# Designing a minibinder against a BrnT family toxin

The surface that the binder covered on this bacterial BrnT family toxin ran from an acidic helix, past loops with exposed backbone, to strands rich in aromatic side chains. All structures and outcomes described here were computed, and none was measured experimentally.

Target sequence: MEWDTANITHIARHNISPDELEEAVFDYPGLWERGRTGRYYLLSRTLSGRYIFAVFEYLKSGLARPVTARDMTDTEKRRYERRRGE

Starting binder, 71 residues: SEIERRLFALFKHYLALGEPDSAERFRRAASAAVESHYGRGLLSDSERRGARANAKFLLVVLEFELEDMAQ

Here is the predicted structure of the unmutated complex.
């Protein structure tokens, strides 16, 4: 993952640490959606049960750069649980 | 190592479909992830978590690319 002061500080405003986001990416079943060119969206959870929405940029280096991360809205939680139950 | 095997399997799949630029991009990404993982001798647990997360992300990207090709 490509972490810098800007994106670490940005997600910290939502009380999300890099470790929590990386946990939501790897350690929990996620729903991934493709956005506009080079961007990918994630609906997932931490092992503590927190519902996370995140956006990543796919860099030419092959690294994922976290762009933003926040708690899911209620609509996003319902979508996540519906899609997981399928 | 399982993530590495899956990434290289997808590389071979792209190559067989005649998309060498996409295959080379994924080969470089796979090599970078493997080097980060195997170069972990003195890496912290946080650095290892970052490498695993990036490898998972690369698999997601590859799966979307394959879906686009599958019709």
């Amino acid at each position: 993952m490509e972490w810098d002061t800007a994106n670490i500080t940005h997600i910290a405003r939502h009380n999300i640490s890099p470790d929590e986001l990386e946990e939501a990416v790897f350690d929990y079943p996620g729903l991934w959606e493709r956005g506009r060119t080079g961007r990918y969206y994630l609906l997932s959870r931490t092992l503590s049960g927190r519902y996370i929405f995140a956006v990543f940029e796919y860099l030419k280096s092959g690294l994922a750069r976290p762009v933003t991360a926040r708690d899911m809205t209620d609509t996003e939680k319902r979508r996540y649980e519906r899609r997981r139950g399928e | 190592s399982e993530i590495e095997r899956r990434l290289f399997a997808l590389f071979k799949h792209y190559l067989a479909l005649g998309e060498p630029d996409s295959a080379e991009r994924f080969r470089r990404a796979a090599s970078a992830a493997v080097e980060s993982h195997y170069g972990r001798g003195l890496l912290s647990d946080s650095e290892r978590r970052g490498a695993r997360a990036n490898a998972k992300f690369l698999l997601v990207v590859l799966e979307f690319e394959l879906e686009d090709m599958a019709q």

The binder lay across this surface mainly through its helix 3. Each variant was compared with the parent, meaning the best design up to that point. All swaps were in the binder, and residues of the toxin are marked "target".

1. R6→E/A29→S changed R6 in helix 1, which had no steady target contact, and A29 in helix 2, which grazed target G62. Introducing the pair was predicted to leave binding intact. E6 made no lasting contact and S29 only brushed target Y58 and G62, so both were probably too peripheral to matter. The parent was kept.

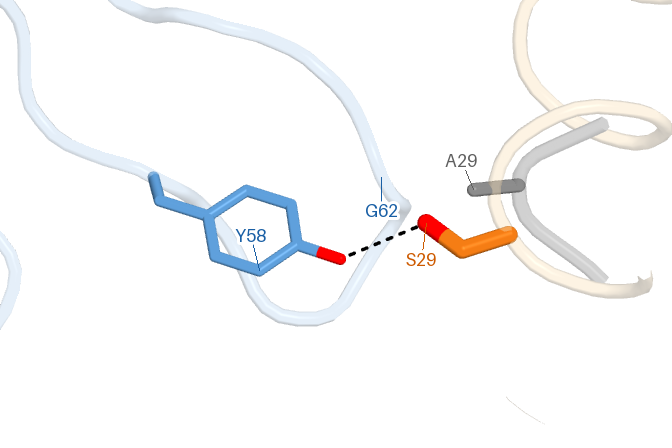
A29→S beside target Y58 and G62, with the old side chain gray, the new one orange and target residues blue. These views use one predicted model apiece and draw its polar contacts as dashes; the discussion ignores those that don't recur across predictions.

2. A29→Y/A53→R enlarged the same helix 2 alanine along with A53 of helix 3, which nestled against target M1, E22 and V25. With these swaps, expected affinity fell sharply, and they were discarded. No reliable bound structure emerged. Arginine may have been too large for the alanine's niche, although the tyrosine could also have interfered.

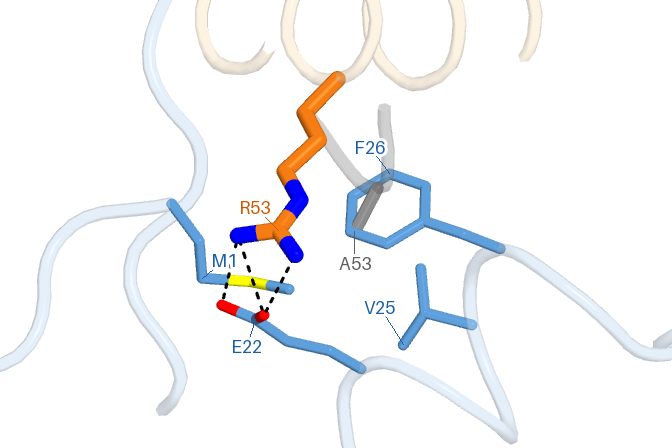
A53→R among target M1, E22, V25 and F26.

3. E4→H/G50→N replaced E4, which had no regular partner on the target, and G50 of helix 3, whose backbone hydrogen-bonded to target E22. The change increased predicted affinity, and this variant became the parent. N50 lay against target M1 and hydrogen-bonded to its backbone and to target E22, while binder R25 gained a hydrogen bond to target Y58. H4 made no steady contact. The added polar bonds plausibly helped, but neither swap was tested alone.

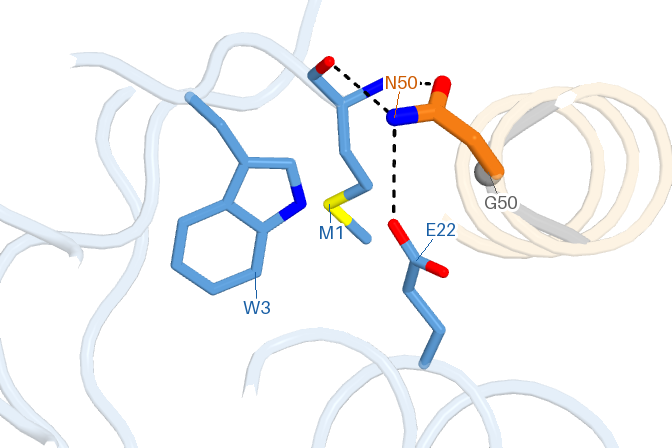
G50→N with target M1, W3 and E22.

4. S46→R/K56→R altered two helix 3 residues: S46 skimmed target D19 and E22, and K56 rested on target V25. The prediction was no real difference, so the parent stayed. R46 formed a salt bridge with target D19, and R56 kept the valine contact. Binder R49 already paired with that aspartate, so another positive charge perhaps added little.

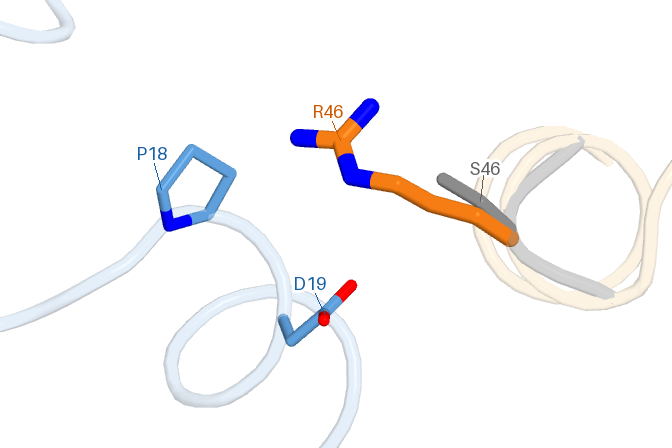
S46→R near target P18 and D19.

5. R52→M/L58→R replaced R52, which leaned on target F26 and formed a salt bridge with target D27, and L58, which lay against target Y58 and G62. With this pair, modelled binding weakened, and the parent was retained. M52 kept the ring contact without the bridge, and R58 only grazed target G62. Hydrogen bonds from binder R25 to target Y58 and from binder N54 to target G62 also disappeared. Lost charge pairing and looser packing could both have contributed.

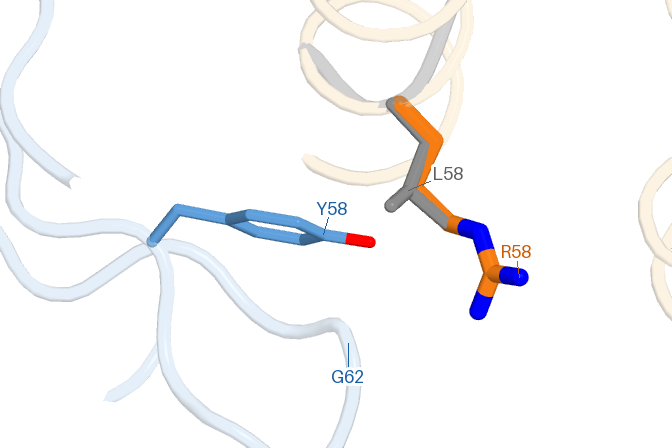
L58→R beside target Y58 and G62.

6. F57→Y/L58→F enlarged neighbours in the middle of helix 3. F57 sat among target W32, Y40, F56, Y58 and A64, with L58 alongside at target Y58 and G62. Predicted binding was much weaker than the parent's, and the variant was dropped. It had no dependable placement, possibly because the pocket could not satisfy a buried hydroxyl or its rim could not fit another ring.

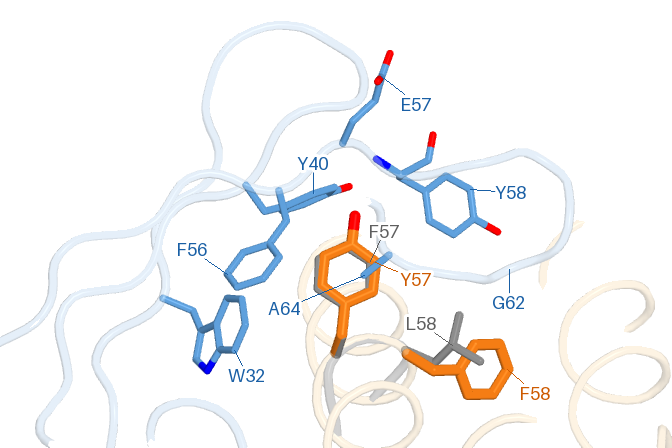
F57→Y/L58→F among target W32, Y40, F56, Y58 and G62.

7. R49→V/F64→K affected both ends of the contact strip, where R49 paired with target D19 and F64 covered target W32, E33, R34 and Y40. Introducing these swaps greatly lowered predicted binding, and neither was kept. The bound arrangement was uncertain. Removing a salt bridge while trading a broad ring for a flexible, charged chain may have loosened both ends.

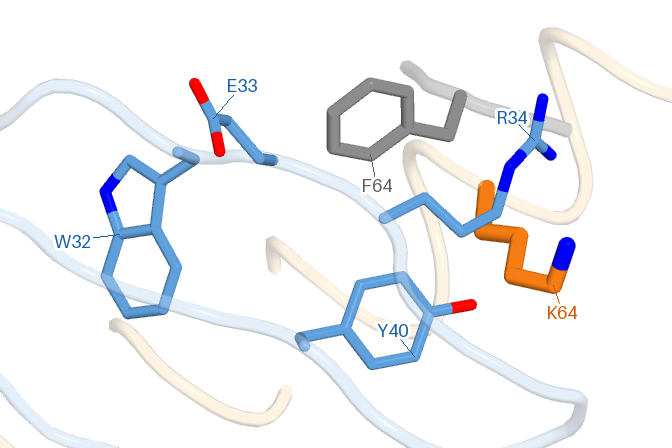
F64→K, laid onto the earlier design's pose, with target W32, E33, R34 and Y40.

8. I3→Y/R52→I changed two residues touching target F26, of which R52 also bridged to target D27. Expected affinity decreased, leaving the parent in place. I52 still met the phenylalanine, but Y3 had no stable contact and binder K56 left target V25. A new hydrogen bond from binder S46 to target D19 apparently did not offset the lost packing and salt bridge.

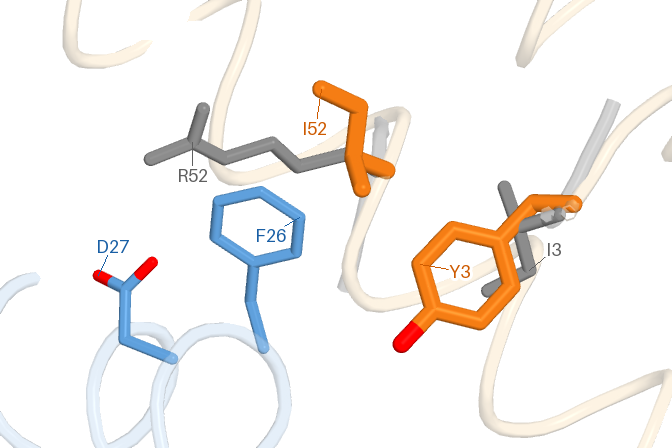
I3→Y/R52→I with target F26 and D27.

9. N50→V/F64→V put valine in place of N50, bonded to target M1 and E22, and F64, spread over the patch around target W32 and Y40. The change sharply decreased computed affinity and was rejected. No trustworthy complex was obtained. Valine's side chain can neither hydrogen-bond nor cover as much surface as a ring, so either swap might have been costly.

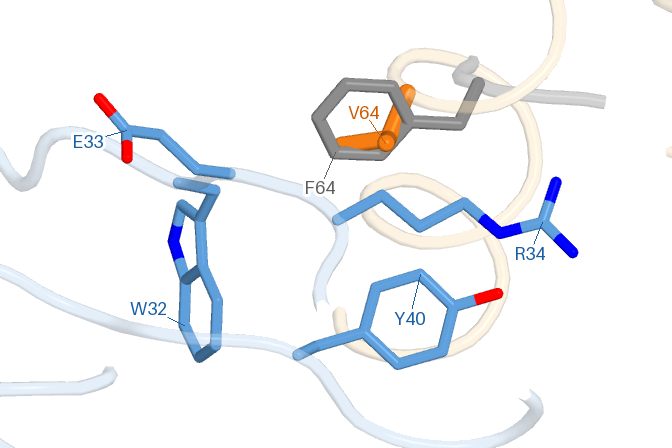
F64→V against target W32, E33, R34 and Y40.

10. A32→E/N50→G changed A32 of helix 2, which had no steady target contact, and removed the amide bonded to target M1 and E22. The predicted result was about the same, so the parent kept A32 and N50. E32 found no partner, and G50 bonded to target E22 through its backbone. Binder V34 and Y38 replaced I3 against target F26, while binder N54 traded its hydrogen bond to target M1 for packing. Asparagine at 50 thus seemed dispensable here, unless the other changes masked its loss.

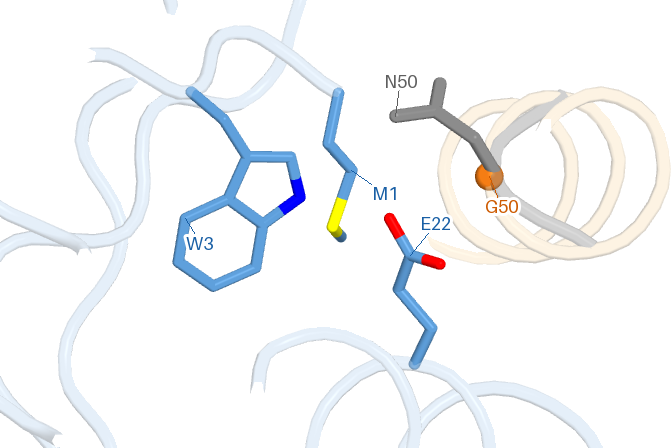
N50→G with target M1, W3 and E22.

11. A53→H/N54→L replaced A53, tucked against target M1, E22 and V25, and N54, which touched target L63 and hydrogen-bonded to the backbone of target M1, G62 and A64. With both swaps, modelled binding weakened severely, and the parent stood. No convincing bound position was found. Histidine may have crowded its site, and leucine lacks the amide that had tied the target's loops to helix 3.

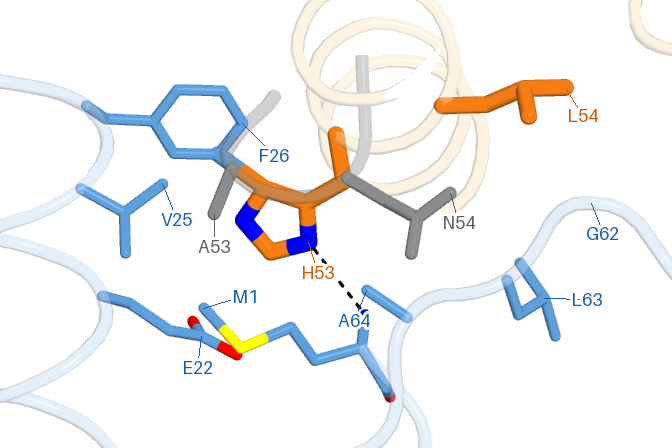
A53→H/N54→L among target M1, E22, V25, G62, L63 and A64.

12. N50→K/A53→Y altered residues one helical turn apart, both facing target M1 and E22. Binding was predicted to weaken relative to the parent, which was retained. K50 formed a salt bridge with target E2, and Y53 met target M1, E22 and F26 but not V25. Binder H4 reached the target loop around G62, while binder R49 lost its bridge to target D19. These shifts suggested that the larger side chains had reseated the binder less favorably.

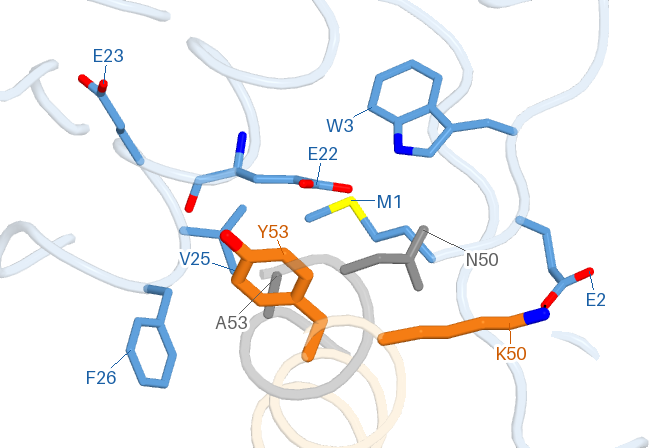
N50→K/A53→Y with target M1, E2, E22, V25 and F26.

13. R52→K/N54→I exchanged the arginine at target F26 and D27 and the asparagine bonded to the target backbone. Introducing them lowered predicted binding, and both were set aside. K52 only brushed target F26, and I54 retained just the contact with target L63. Binder H4 and F8 reached that loop, but binder N50 lost its bond to target E22. The extra packing probably could not replace the missing polar interactions.

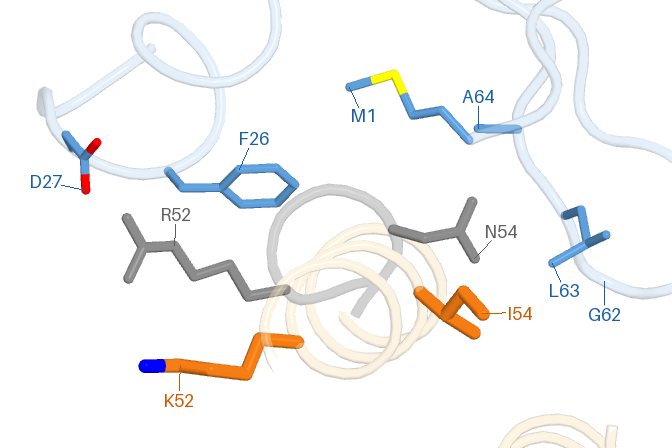
R52→K/N54→I with target M1, F26, D27, G62, L63 and A64.

14. N54→V/F57→Y changed the amide bonded to target M1, G62 and A64 and the ring in the neighbouring aromatic pocket. Expected affinity dropped steeply, and the parent was unchanged. The variant could not be placed with confidence. Lost backbone bonds and a buried hydroxyl were both plausible causes, but their shares could not be separated.

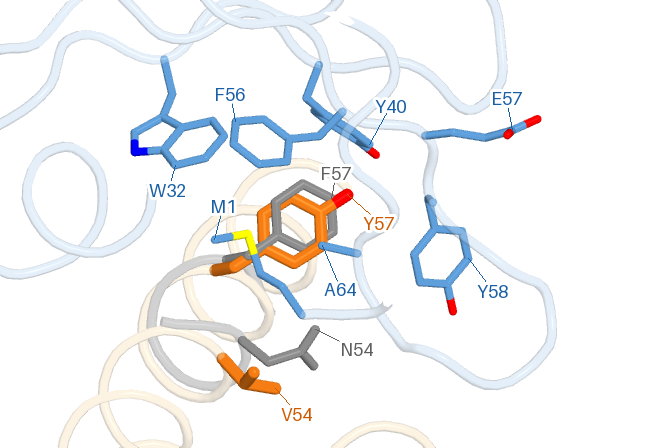
N54→V/F57→Y among target M1, W32, Y40, F56, Y58 and A64.

15. S46→A/E67→R lay at opposite ends of helix 3, where S46 lightly touched target D19 and E22 and E67 had no steady partner. The change increased predicted affinity and was carried forward. A46 grazed target E22, and R67 remained free. Binder V34 replaced I3 at target F26, N54 settled against target M1, and R25 lost its bond to target Y58. The contacts did not clearly explain the gain, though alanine's preference for helices may have helped.

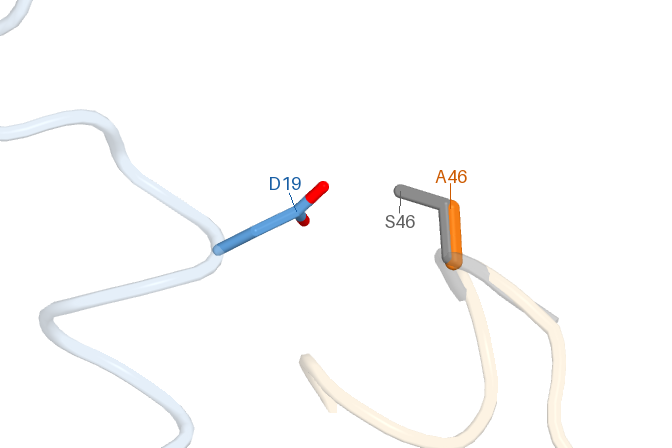
S46→A near target D19.

16. F64→K/E65→A removed the ring covering target W32, E33, R34 and Y40, together with a glutamate that formed a salt bridge with target R34. The prediction was far worse binding, and the swaps were discarded. No reliable complex resulted. Beyond the lost packing and bridge, lysine may have been repelled by the target arginine.

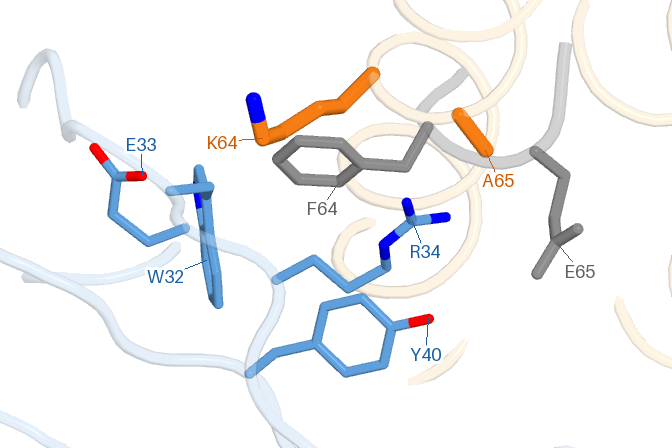
F64→K/E65→A with target W32, E33, R34 and Y40.

17. Y38→F/G39→S changed adjacent helix 2 residues, neither in steady contact with the target. With these swaps, modelled binding improved greatly, and the variant became the parent. F38 and S39 also stayed off the interface. However, binder H4 now met target L63 and F8 met target K60 and G62, while binder V34 left target F26 and R52 lost its bridge to target D27. The benefit was presumably indirect, perhaps a shift in how the binder's helices sat together.

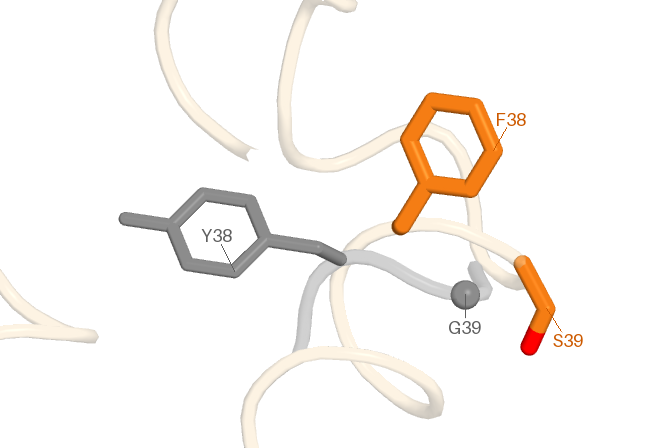
Y38→F/G39→S, with the old binder laid onto the new pose and no target residue close enough to draw.

18. R52→V/N54→F replaced R52, now resting only on target F26, and N54, still bonded to the backbone of target M1, G62 and A64. Computed binding fell far below that of the parent, which was kept. The bound structure was unresolved, but a bulky ring without an amide probably suited the backbone-lined site poorly.

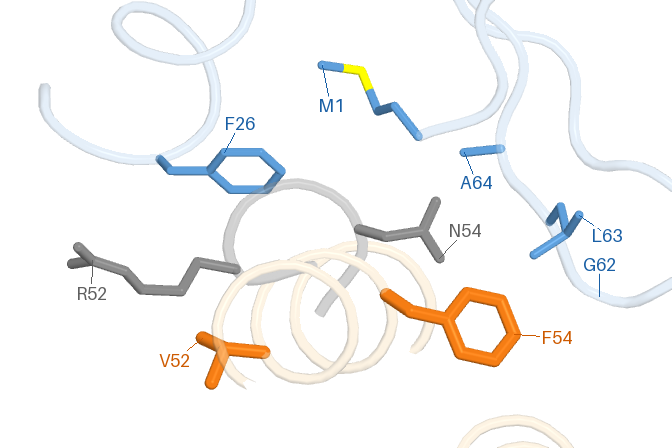
R52→V/N54→F with target M1, F26, G62, L63 and A64.

19. S39→G/N50→G restored two starting glycines, replacing S39, which had no steady target contact, and N50, bonded to target M1 and E22. Introducing them lowered predicted binding greatly, so the parent stood. G39 made no contact, and G50 had only a backbone bond to target E22. Binder H4 and F8 lost the loop contacts gained in variant 17, and the contacts lost there returned. Since N50→G had been tolerated in variant 10, position 39 was the likelier cause, although it was never changed alone.

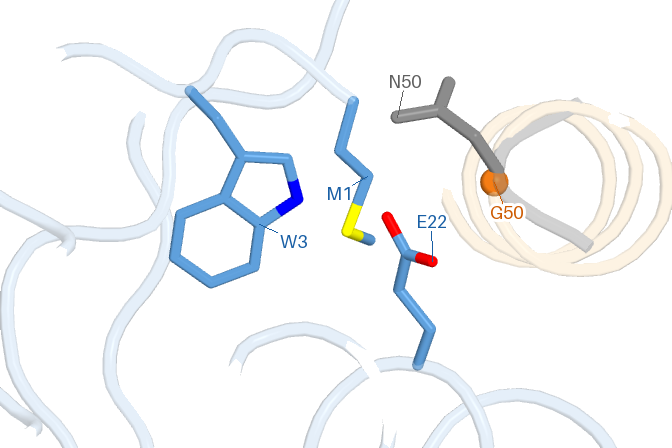
N50→G beside target M1, W3 and E22.

The best design was variant 17, which carried E4→H/Y38→F/G39→S/S46→A/G50→N/E67→R. It had a confidently modelled interface and was predicted to bind far better than the starting design.

Final sequence: SEIHRRLFALFKHYLALGEPDSAERFRRAASAAVESHFSRGLLSDAERRNARANAKFLLVVLEFELRDMAQ

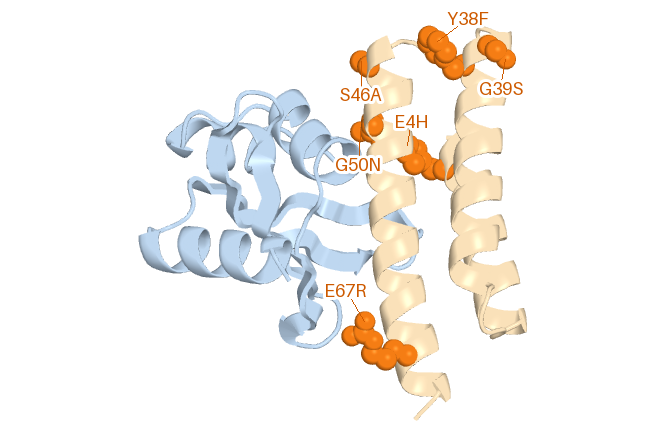
The whole final complex, with the target pale blue, the binder pale orange and side chains that differ from the start as orange spheres.

The predictions favored a binder whose helix 3 matched each part of the toxin surface: a small alanine at 53 against target M1, E22 and V25, an asparagine at 54 to hydrogen-bond with exposed backbone, and phenylalanines at 57 and 64 on the aromatic strands. Every variant that altered one of these fared worse, though always with a second swap present. Around them, binder L58, V60 and V61 supplied nonpolar packing, R52 rested on target F26, and R49 and D68 paired with target D19 and R34, respectively.

Predicted gains came from outside that core, in pairs that included an amide at 50, alanine at 46, and F38 with S39, which accompanied closer contact between helix 1 and the target loop from K60 to L63. An extra salt bridge did not guarantee improvement. The predictions argued against bulk at 53, nonpolar side chains at 54, tyrosine at 57, small or charged residues at 64, and replacing R52 or L58.